Client: This site on an M15 family metallopeptidase from Bacteroidota mixes hydrophobic side chains with charged and polar ones. How does a minibinder cover the greasy parts without stripping water from polar groups and leaving them unpaired?

The target is: MKRRRFISNTICGSLAFSFAPFSMFSLSQDIDPNELIGKGSPELVGTEIKFRKEVYDAYFSMREDAKKAGILITAVSAYRSFERQKQIWERKYNRYLSQGLQPRDSIKKIIEYSTIPGTSRHHWGTDIDIVDGYHMDVPHLLAPSNFNEGKPFYKLGQWLGQHATEYGFYRTYTEDPLRKGFKPEPWHYSYKPLSVKFLENFLKIDLLKVLKAENFQGSDHFTPTWIETYRNEHILDINPELLP

The starting binder is: DDFEEYLRIMDGFMNLIKYAYEEAKEELEEVESSENPDSEASKEYIADLKELMNDYASRYEKLLDARQEFARTGNSEDALDKLFQALKDVVDFF

Here is the predicted structure of the unmutated complex.
Amino acid sequence: MKRRRFISNTICGSLAFSFAPFSMFSLSQDIDPNELIGKGSPELVGTEIKFRKEVYDAYFSMREDAKKAGILITAVSAYRSFERQKQIWERKYNRYLSQGLQPRDSIKKIIEYSTIPGTSRHHWGTDIDIVDGYHMDVPHLLAPSNFNEGKPFYKLGQWLGQHATEYGFYRTYTEDPLRKGFKPEPWHYSYKPLSVKFLENFLKIDLLKVLKAENFQGSDHFTPTWIETYRNEHILDINPELLP
Amino acid sequence: DDFEEYLRIMDGFMNLIKYAYEEAKEELEEVESSENPDSEASKEYIADLKELMNDYASRYEKLLDARQEFARTGNSEDALDKLFQALKDVVDFF
Repeated sequence: MKRRRFISNTICGSLAFSFAPFSMFSLSQDIDPNELIGKGSPELVGTEIKFRKEVYDAYFSMREDAKKAGILITAVSAYRSFERQKQIWERKYNRYLSQGLQPRDSIKKIIEYSTIPGTSRHHWGTDIDIVDGYHMDVPHLLAPSNFNEGKPFYKLGQWLGQHATEYGFYRTYTEDPLRKGFKPEPWHYSYKPLSVKFLENFLKIDLLKVLKAENFQGSDHFTPTWIETYRNEHILDINPELLP
Repeated sequence: DDFEEYLRIMDGFMNLIKYAYEEAKEELEEVESSENPDSEASKEYIADLKELMNDYASRYEKLLDARQEFARTGNSEDALDKLFQALKDVVDFF
């Protein structure tokens, strides 16, 4: 057995033990509201990159098949906690304030590519950011231009466009020019069989109440109208295949 | 070939950290040379960038150490545990 297969088997072995007992607990339960916003104690597999078990199984199946085409599907982000998203948000918020932008304009800039803490699909453990592990020596790994023809992730993008849906993965933020929310993200794929259910439950929370209770930098500028606009233009402005 | 592919992925994550560190360093230099580096927003952002850079440097060093031990000893249990912990620190940070 080769060393990478041994490492993969070791990772699988650890995950299989942790995962098997907990998968029975998730079969018939309502989604814990805390897990909708990246809190609670979700049942995730992995030590480095964390996934829902069903997502993990689909991801590694897709990765094995892509390798036959000379593509090393490599997730660089999957599950993300509320606190981690808050750190990302507050760093960007302070960046724009330091440039002289007002709070509202800073928020508008952030939400072009980043979510409000608690609203990220990465909180669900169903969404992944994919690069090609054979070509990671690039500046700004998650840049759309890396997926253009002649660029390091072009073949990855073509392969995912042709095959990802065979494994239940759909691109979340597409190139459709009618979209108003988050800019296109050729690296971001969502596992439809689970993420649609998470979105359905997420839409039932009183988002403004939750965000005010969290009281992170910039959150005092959210109003009912502004949050409804964000819901419609960012949360719901996604690949129609991923809508409930 | 599995060994080589794994080292390639490790090198990829090390490059991710390196580029992120350099970006933060360039941003820090830009903010410190701005017209109002002493504003409250600028002070807080500078502190955030310095903390971020320290976190990247620490994670880079841990990942490098784990990678070099893995390359030297192969798939020993200790080398694998160090490698997984170093990768976890990187992935959780992004």

Consultant: It brings three helices to that problem. The structures here are computed, so every effect on binding is a prediction rather than a measurement. Each candidate builds on the running best, and only improvements carry forward.

Client: What would you anticipate from E44K in the binder?

Consultant: A large predicted improvement, so K44 carries forward. In helix 2, glutamate and lysine both rest against target N94. Reversing the charge may suit the surroundings, but that shared contact doesn't explain the gain.

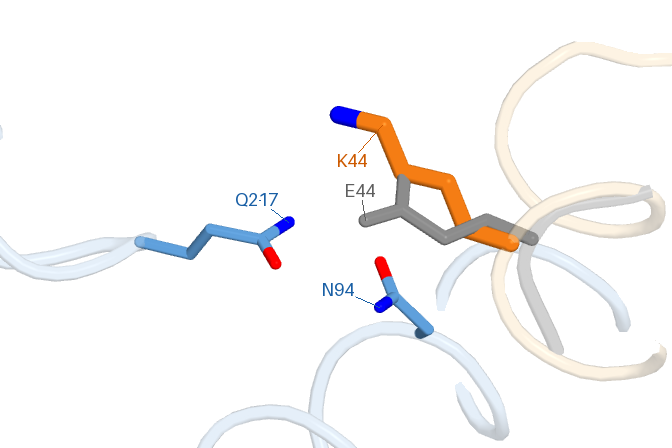
E44K near target N94 and Q217, with the old side chain gray, the new one orange and target residues blue. In every panel, a dashed line is a polar contact in that particular model; a bond that most other predictions lack is treated as absent in the text.

Client: Is the candidate with F3G and A41G tighter or looser than the running best?

Consultant: Looser, as modelled. Binder position 3 has no steady target contact either way. A41 in helix 2 sits against target L97 and S98, which glycine only grazes, and the pose shifts. Either glycine could also destabilize its helix, so neither takes the blame alone.

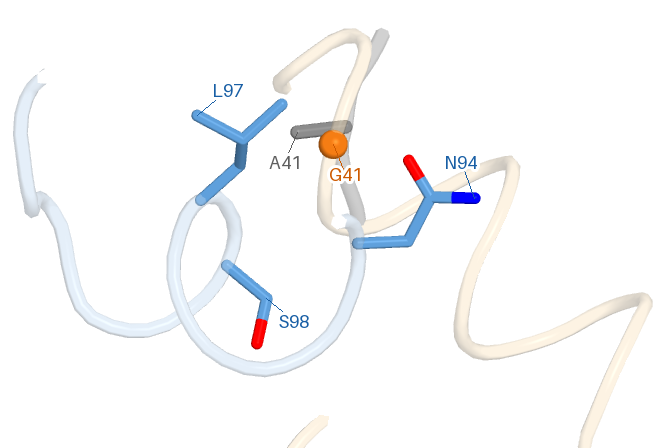
A41G with target N94, L97 and S98.

Client: Say the binder takes F93L. Gain, loss or no real change?

Consultant: No real change is predicted, so F93 stays. Leucine gives up the ring's packing against target R84 but keeps the backbone hydrogen bond to it. As the pose shifts, binder D92 adds another backbone bond to R84, perhaps compensating.

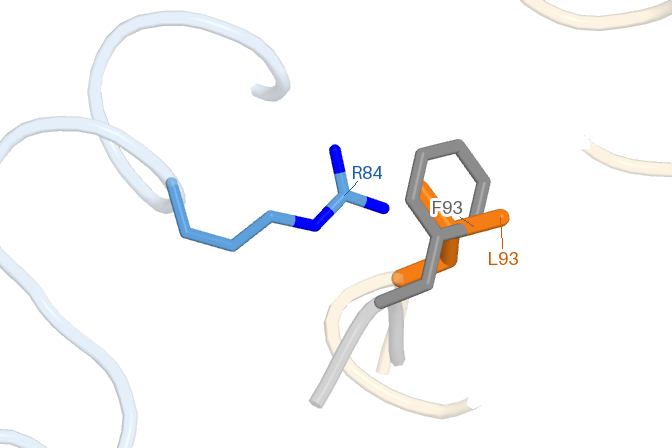
F93L with target R84.

Client: Do E5Q and F13Y together sacrifice, preserve or improve binding strength?

Consultant: Predicted strength is sacrificed. Both lie in helix 1. Neutral glutamine trades the salt bridge with target K67 for contact with target Y134. Phenylalanine presses against target V76, whereas tyrosine only skims T74, V76 and M136. This candidate cannot separate the two effects.

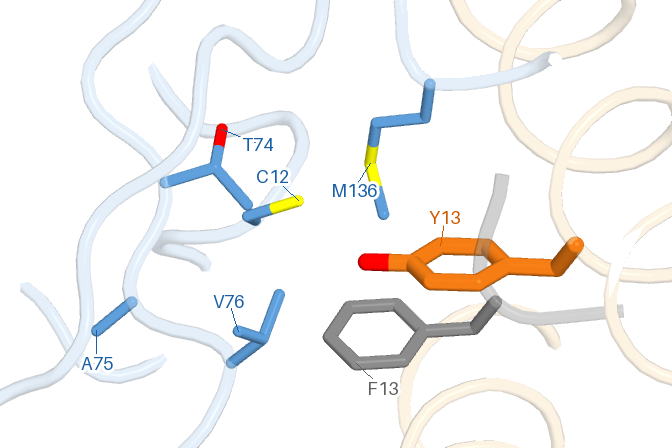
F13Y with target T74, A75, V76 and M136.

Client: Were the binder to carry N75G, how would it fare?

Consultant: Likely worse than the running best. This loop asparagine just brushes target F6, while glycine makes no steady contact, and the pose moves. So faint a contact explains little, though a more flexible loop may matter.

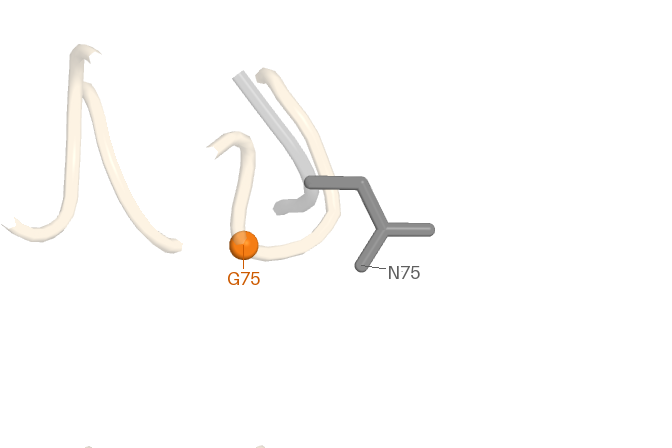
N75G, with the old binder laid onto the new pose and no target residue close enough to draw.

Client: What would you expect from L87F?

Consultant: Essentially no predicted change, so L87 stays. In helix 3, leucine lies against target E48, while phenylalanine reaches T74 and V76. The binder resettles, gaining some contacts but losing others, including its E5 salt bridge to target K67. The exchanges appear to cancel.

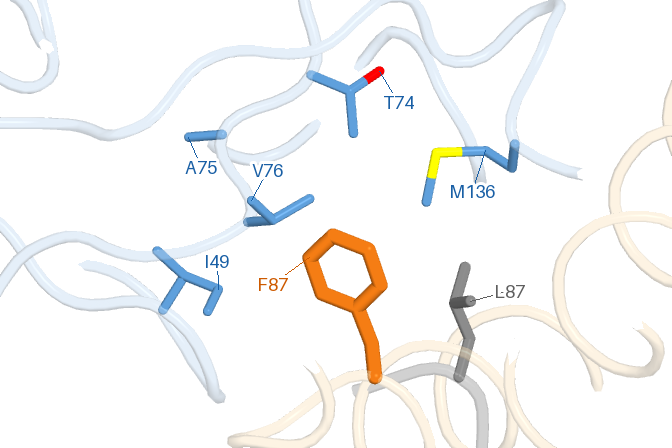
L87F near target I49, T74, V76 and M136, with the old binder laid onto the new pose.

Client: Tighter or looser with G12V and D48Y?

Consultant: Far looser, by prediction. Beforehand, binder G12 lightly meets target M136, and binder D48 leans on target R91. Afterwards, the binder cannot be placed reliably, so there are no new contacts to interpret. Both substitutions add bulk, making crowding plausible at either position.

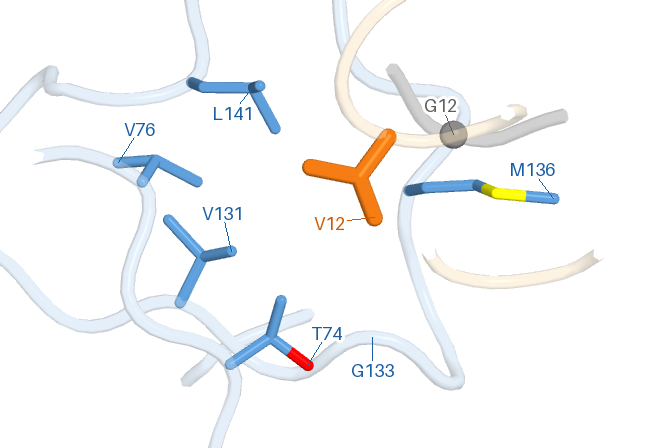
G12V with target T74, V76, M136 and L141.

Client: Suppose we introduce E5D and F84H. Gain, loss or neither?

Consultant: A predicted gain, and both join K44 in the running best. The shorter aspartate keeps the salt bridge with target K67 and adds packing against L72. In helix 3, phenylalanine hardly reaches target T47, whereas histidine's polar ring hydrogen bonds to target E48. Binder I9 and F13 also gain contact with target T74 and M136, respectively. The credit belongs to the pair.

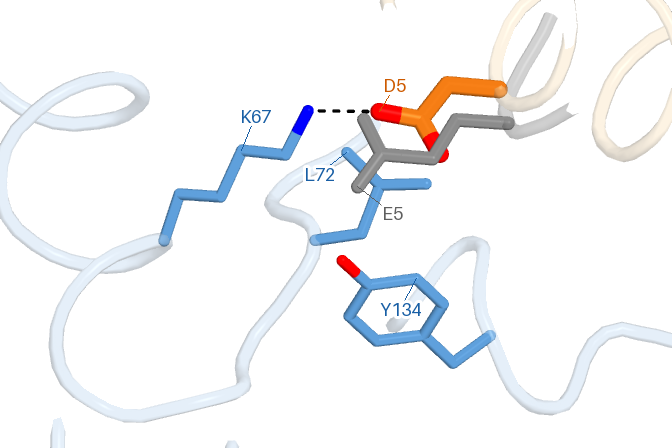
E5D with target K67, L72 and Y134.

Client: Does Y19T improve, preserve or sacrifice strength?

Consultant: It sacrifices modelled strength. The helix 1 tyrosine lies across V138 and P139 in a target loop, while threonine scarcely reaches P139. The smaller side chain probably leaves that hydrophobic surface uncovered.

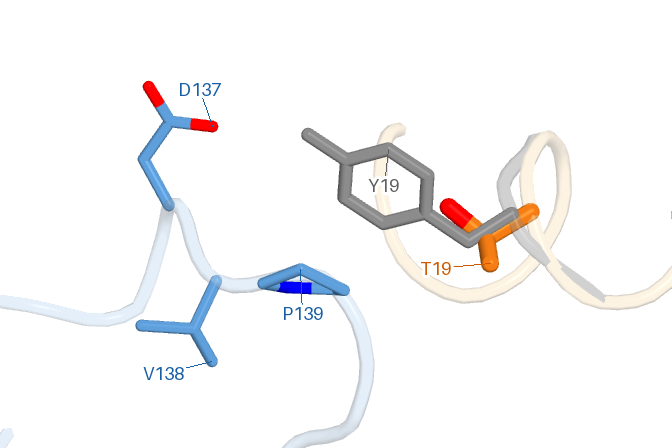
Y19T with target D137, V138 and P139.

Client: How would K88S fare against the running best?

Consultant: Likely better, and it carries forward. Both side chains touch target E48 from helix 3. Elsewhere, binder D92 gains a salt bridge with target K50, and binder D48 and F93 settle against target R91 and R84, although binder N15 and V91 lose contacts. Removing a positive charge near K50 may ease repulsion and let the bridge form.

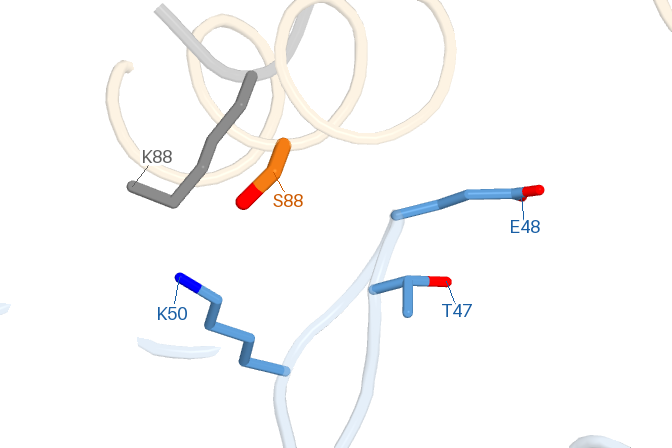
K88S with target T47, E48 and K50.

Client: What do you anticipate from F13Y with N15K?

Consultant: A steep predicted decline. Lysine turns a glancing helix 1 contact into a salt bridge with target D137. However, tyrosine keeps only V76 from the target patch of T74, V76 and M136 that phenylalanine covers. Binder D92 and F94 also lose their bonds to target K50 and R80. The new bridge apparently cannot offset the losses.

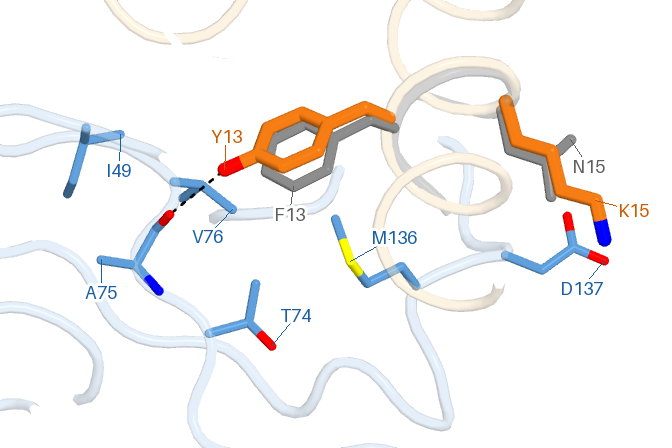
F13Y and N15K with target T74, V76, M136 and D137.

Client: Is the candidate with Y45W and D48A tighter or looser?

Consultant: Much looser, as computed. In helix 2, tryptophan meets the same target residues as tyrosine: R91, N94 and R95. Alanine still touches R91 but cannot make aspartate's hydrogen bond to N94. The pose shifts, and helix 3 gains contacts while binder D5 loses target K67 and L72. Either substitution could be responsible.

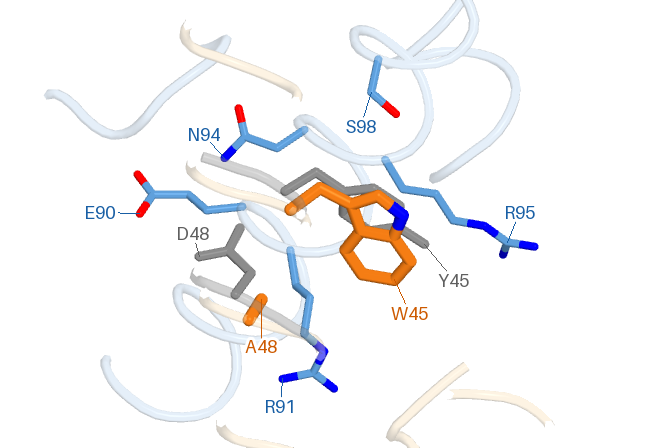
Y45W and D48A with target R91, N94 and R95.

Client: Say the binder takes R8S. Gain, loss or no real change?

Consultant: No real change is expected, so R8 stays. The helix 1 arginine rests on target Y134, while serine only grazes G133 and Y134. Binder S88 gains a hydrogen bond to the backbone of target T47, and binder D92 loses its salt bridge. The arginine's packing seems dispensable.

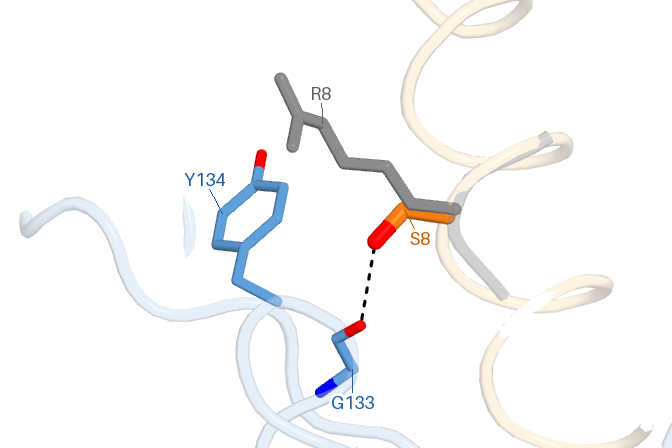
R8S with target G133 and Y134.

Client: Do Y45W and V91I preserve, sacrifice or improve strength?

Consultant: They sacrifice a great deal of predicted strength. Tryptophan adds target S98 to tyrosine's contacts. In helix 3, valine sits on target V76 and S77, whereas isoleucine meets E48 and I49. Binder D92 and F94 lose their bonds to target K50 and R80. Appearing in two poor candidates makes Y45W suspect, but neither isolates it.

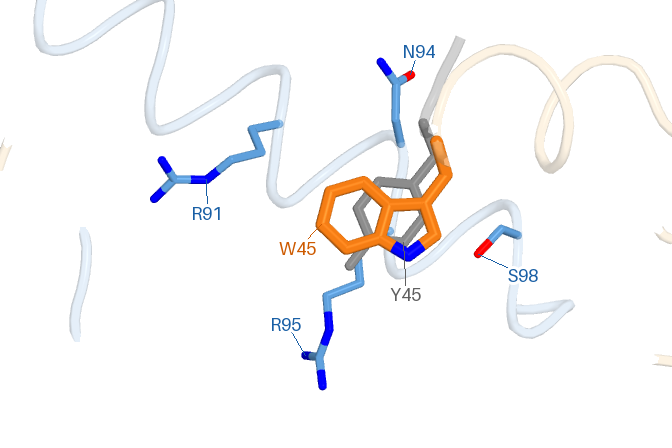
Y45W with target R91, N94, R95 and S98.

Client: Were the binder to carry F13Y alone, how would it fare?

Consultant: Likely far worse. Tyrosine hydrogen bonds to the backbone of target A75 and keeps V76, but loses T74 and M136. Binder S88 and D92 also lose target E48 and K50. The added hydroxyl probably keeps the ring from seating on this largely nonpolar patch, which fits both earlier candidates containing F13Y.

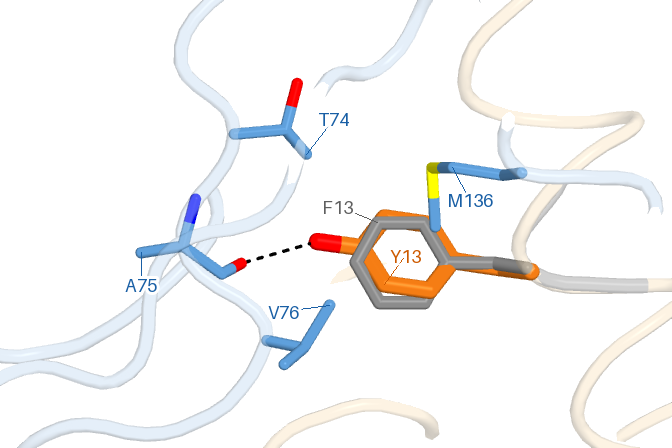
F13Y with target T74, A75, V76 and M136.

Client: What would you expect from L87I with F94L?

Consultant: Essentially no predicted change, so neither is kept. Isoleucine rests against target E48 as leucine does. At the binder's tail, L94 keeps the backbone hydrogen bond to target R80 and drops the one to S77. Contact through the backbone may explain the tolerance for another side chain.

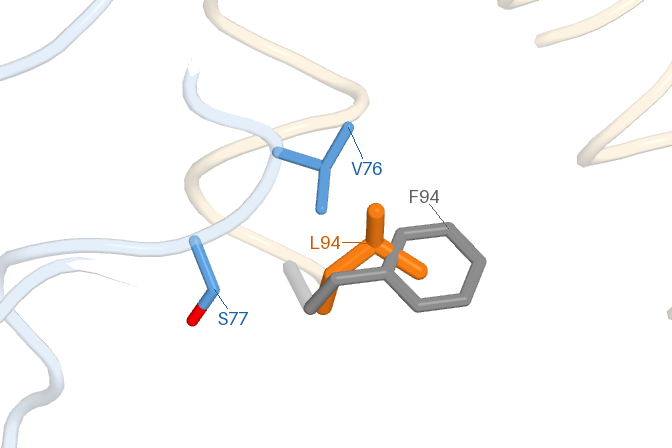
F94L with target V76 and S77.

Client: Which design is best overall?

Consultant: The one carrying E5D, E44K, F84H and K88S. It is predicted to bind far better than the start, with a confidently modelled interface.

Its sequence is: DDFEDYLRIMDGFMNLIKYAYEEAKEELEEVESSENPDSEASKKYIADLKELMNDYASRYEKLLDARQEFARTGNSEDALDKLHQALSDVVDFF

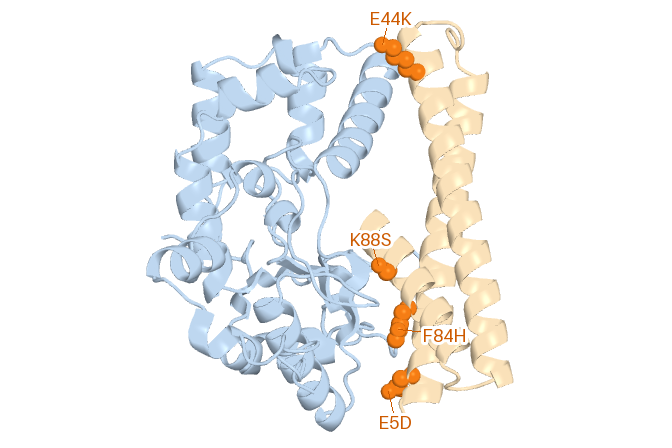
The whole final complex, with the target pale blue, the binder pale orange and side chains that differ from the start as orange spheres.

Client: What does this target want from a binder?

Consultant: The predictions favor phenylalanine at binder position 13, covering target T74, V76 and M136, and a large side chain such as tyrosine at 19, over target V138 and P139. Along the target helix from R91 to S98, they favor lysine over glutamate at binder position 44. They also support keeping binder A41, Y45 and D48 there, and V91 against target V76 and S77, though that evidence comes from paired substitutions.

Around this packing, they favor complementary polar groups: binder D5 facing target K67 together with binder H84 bonding to target E48, and a small neutral residue at binder position 88, with binder D92 pairing with target K50. Binder positions 8, 87, 93 and 94 appear more forgiving.

Above all, they disfavor tyrosine at 13, even when it makes a hydrogen bond. Threonine at 19 and glycine at 75 also fare poorly. Less certainly, they argue against new glycines in the helices and extra bulk at binder positions 12, 45 and 48.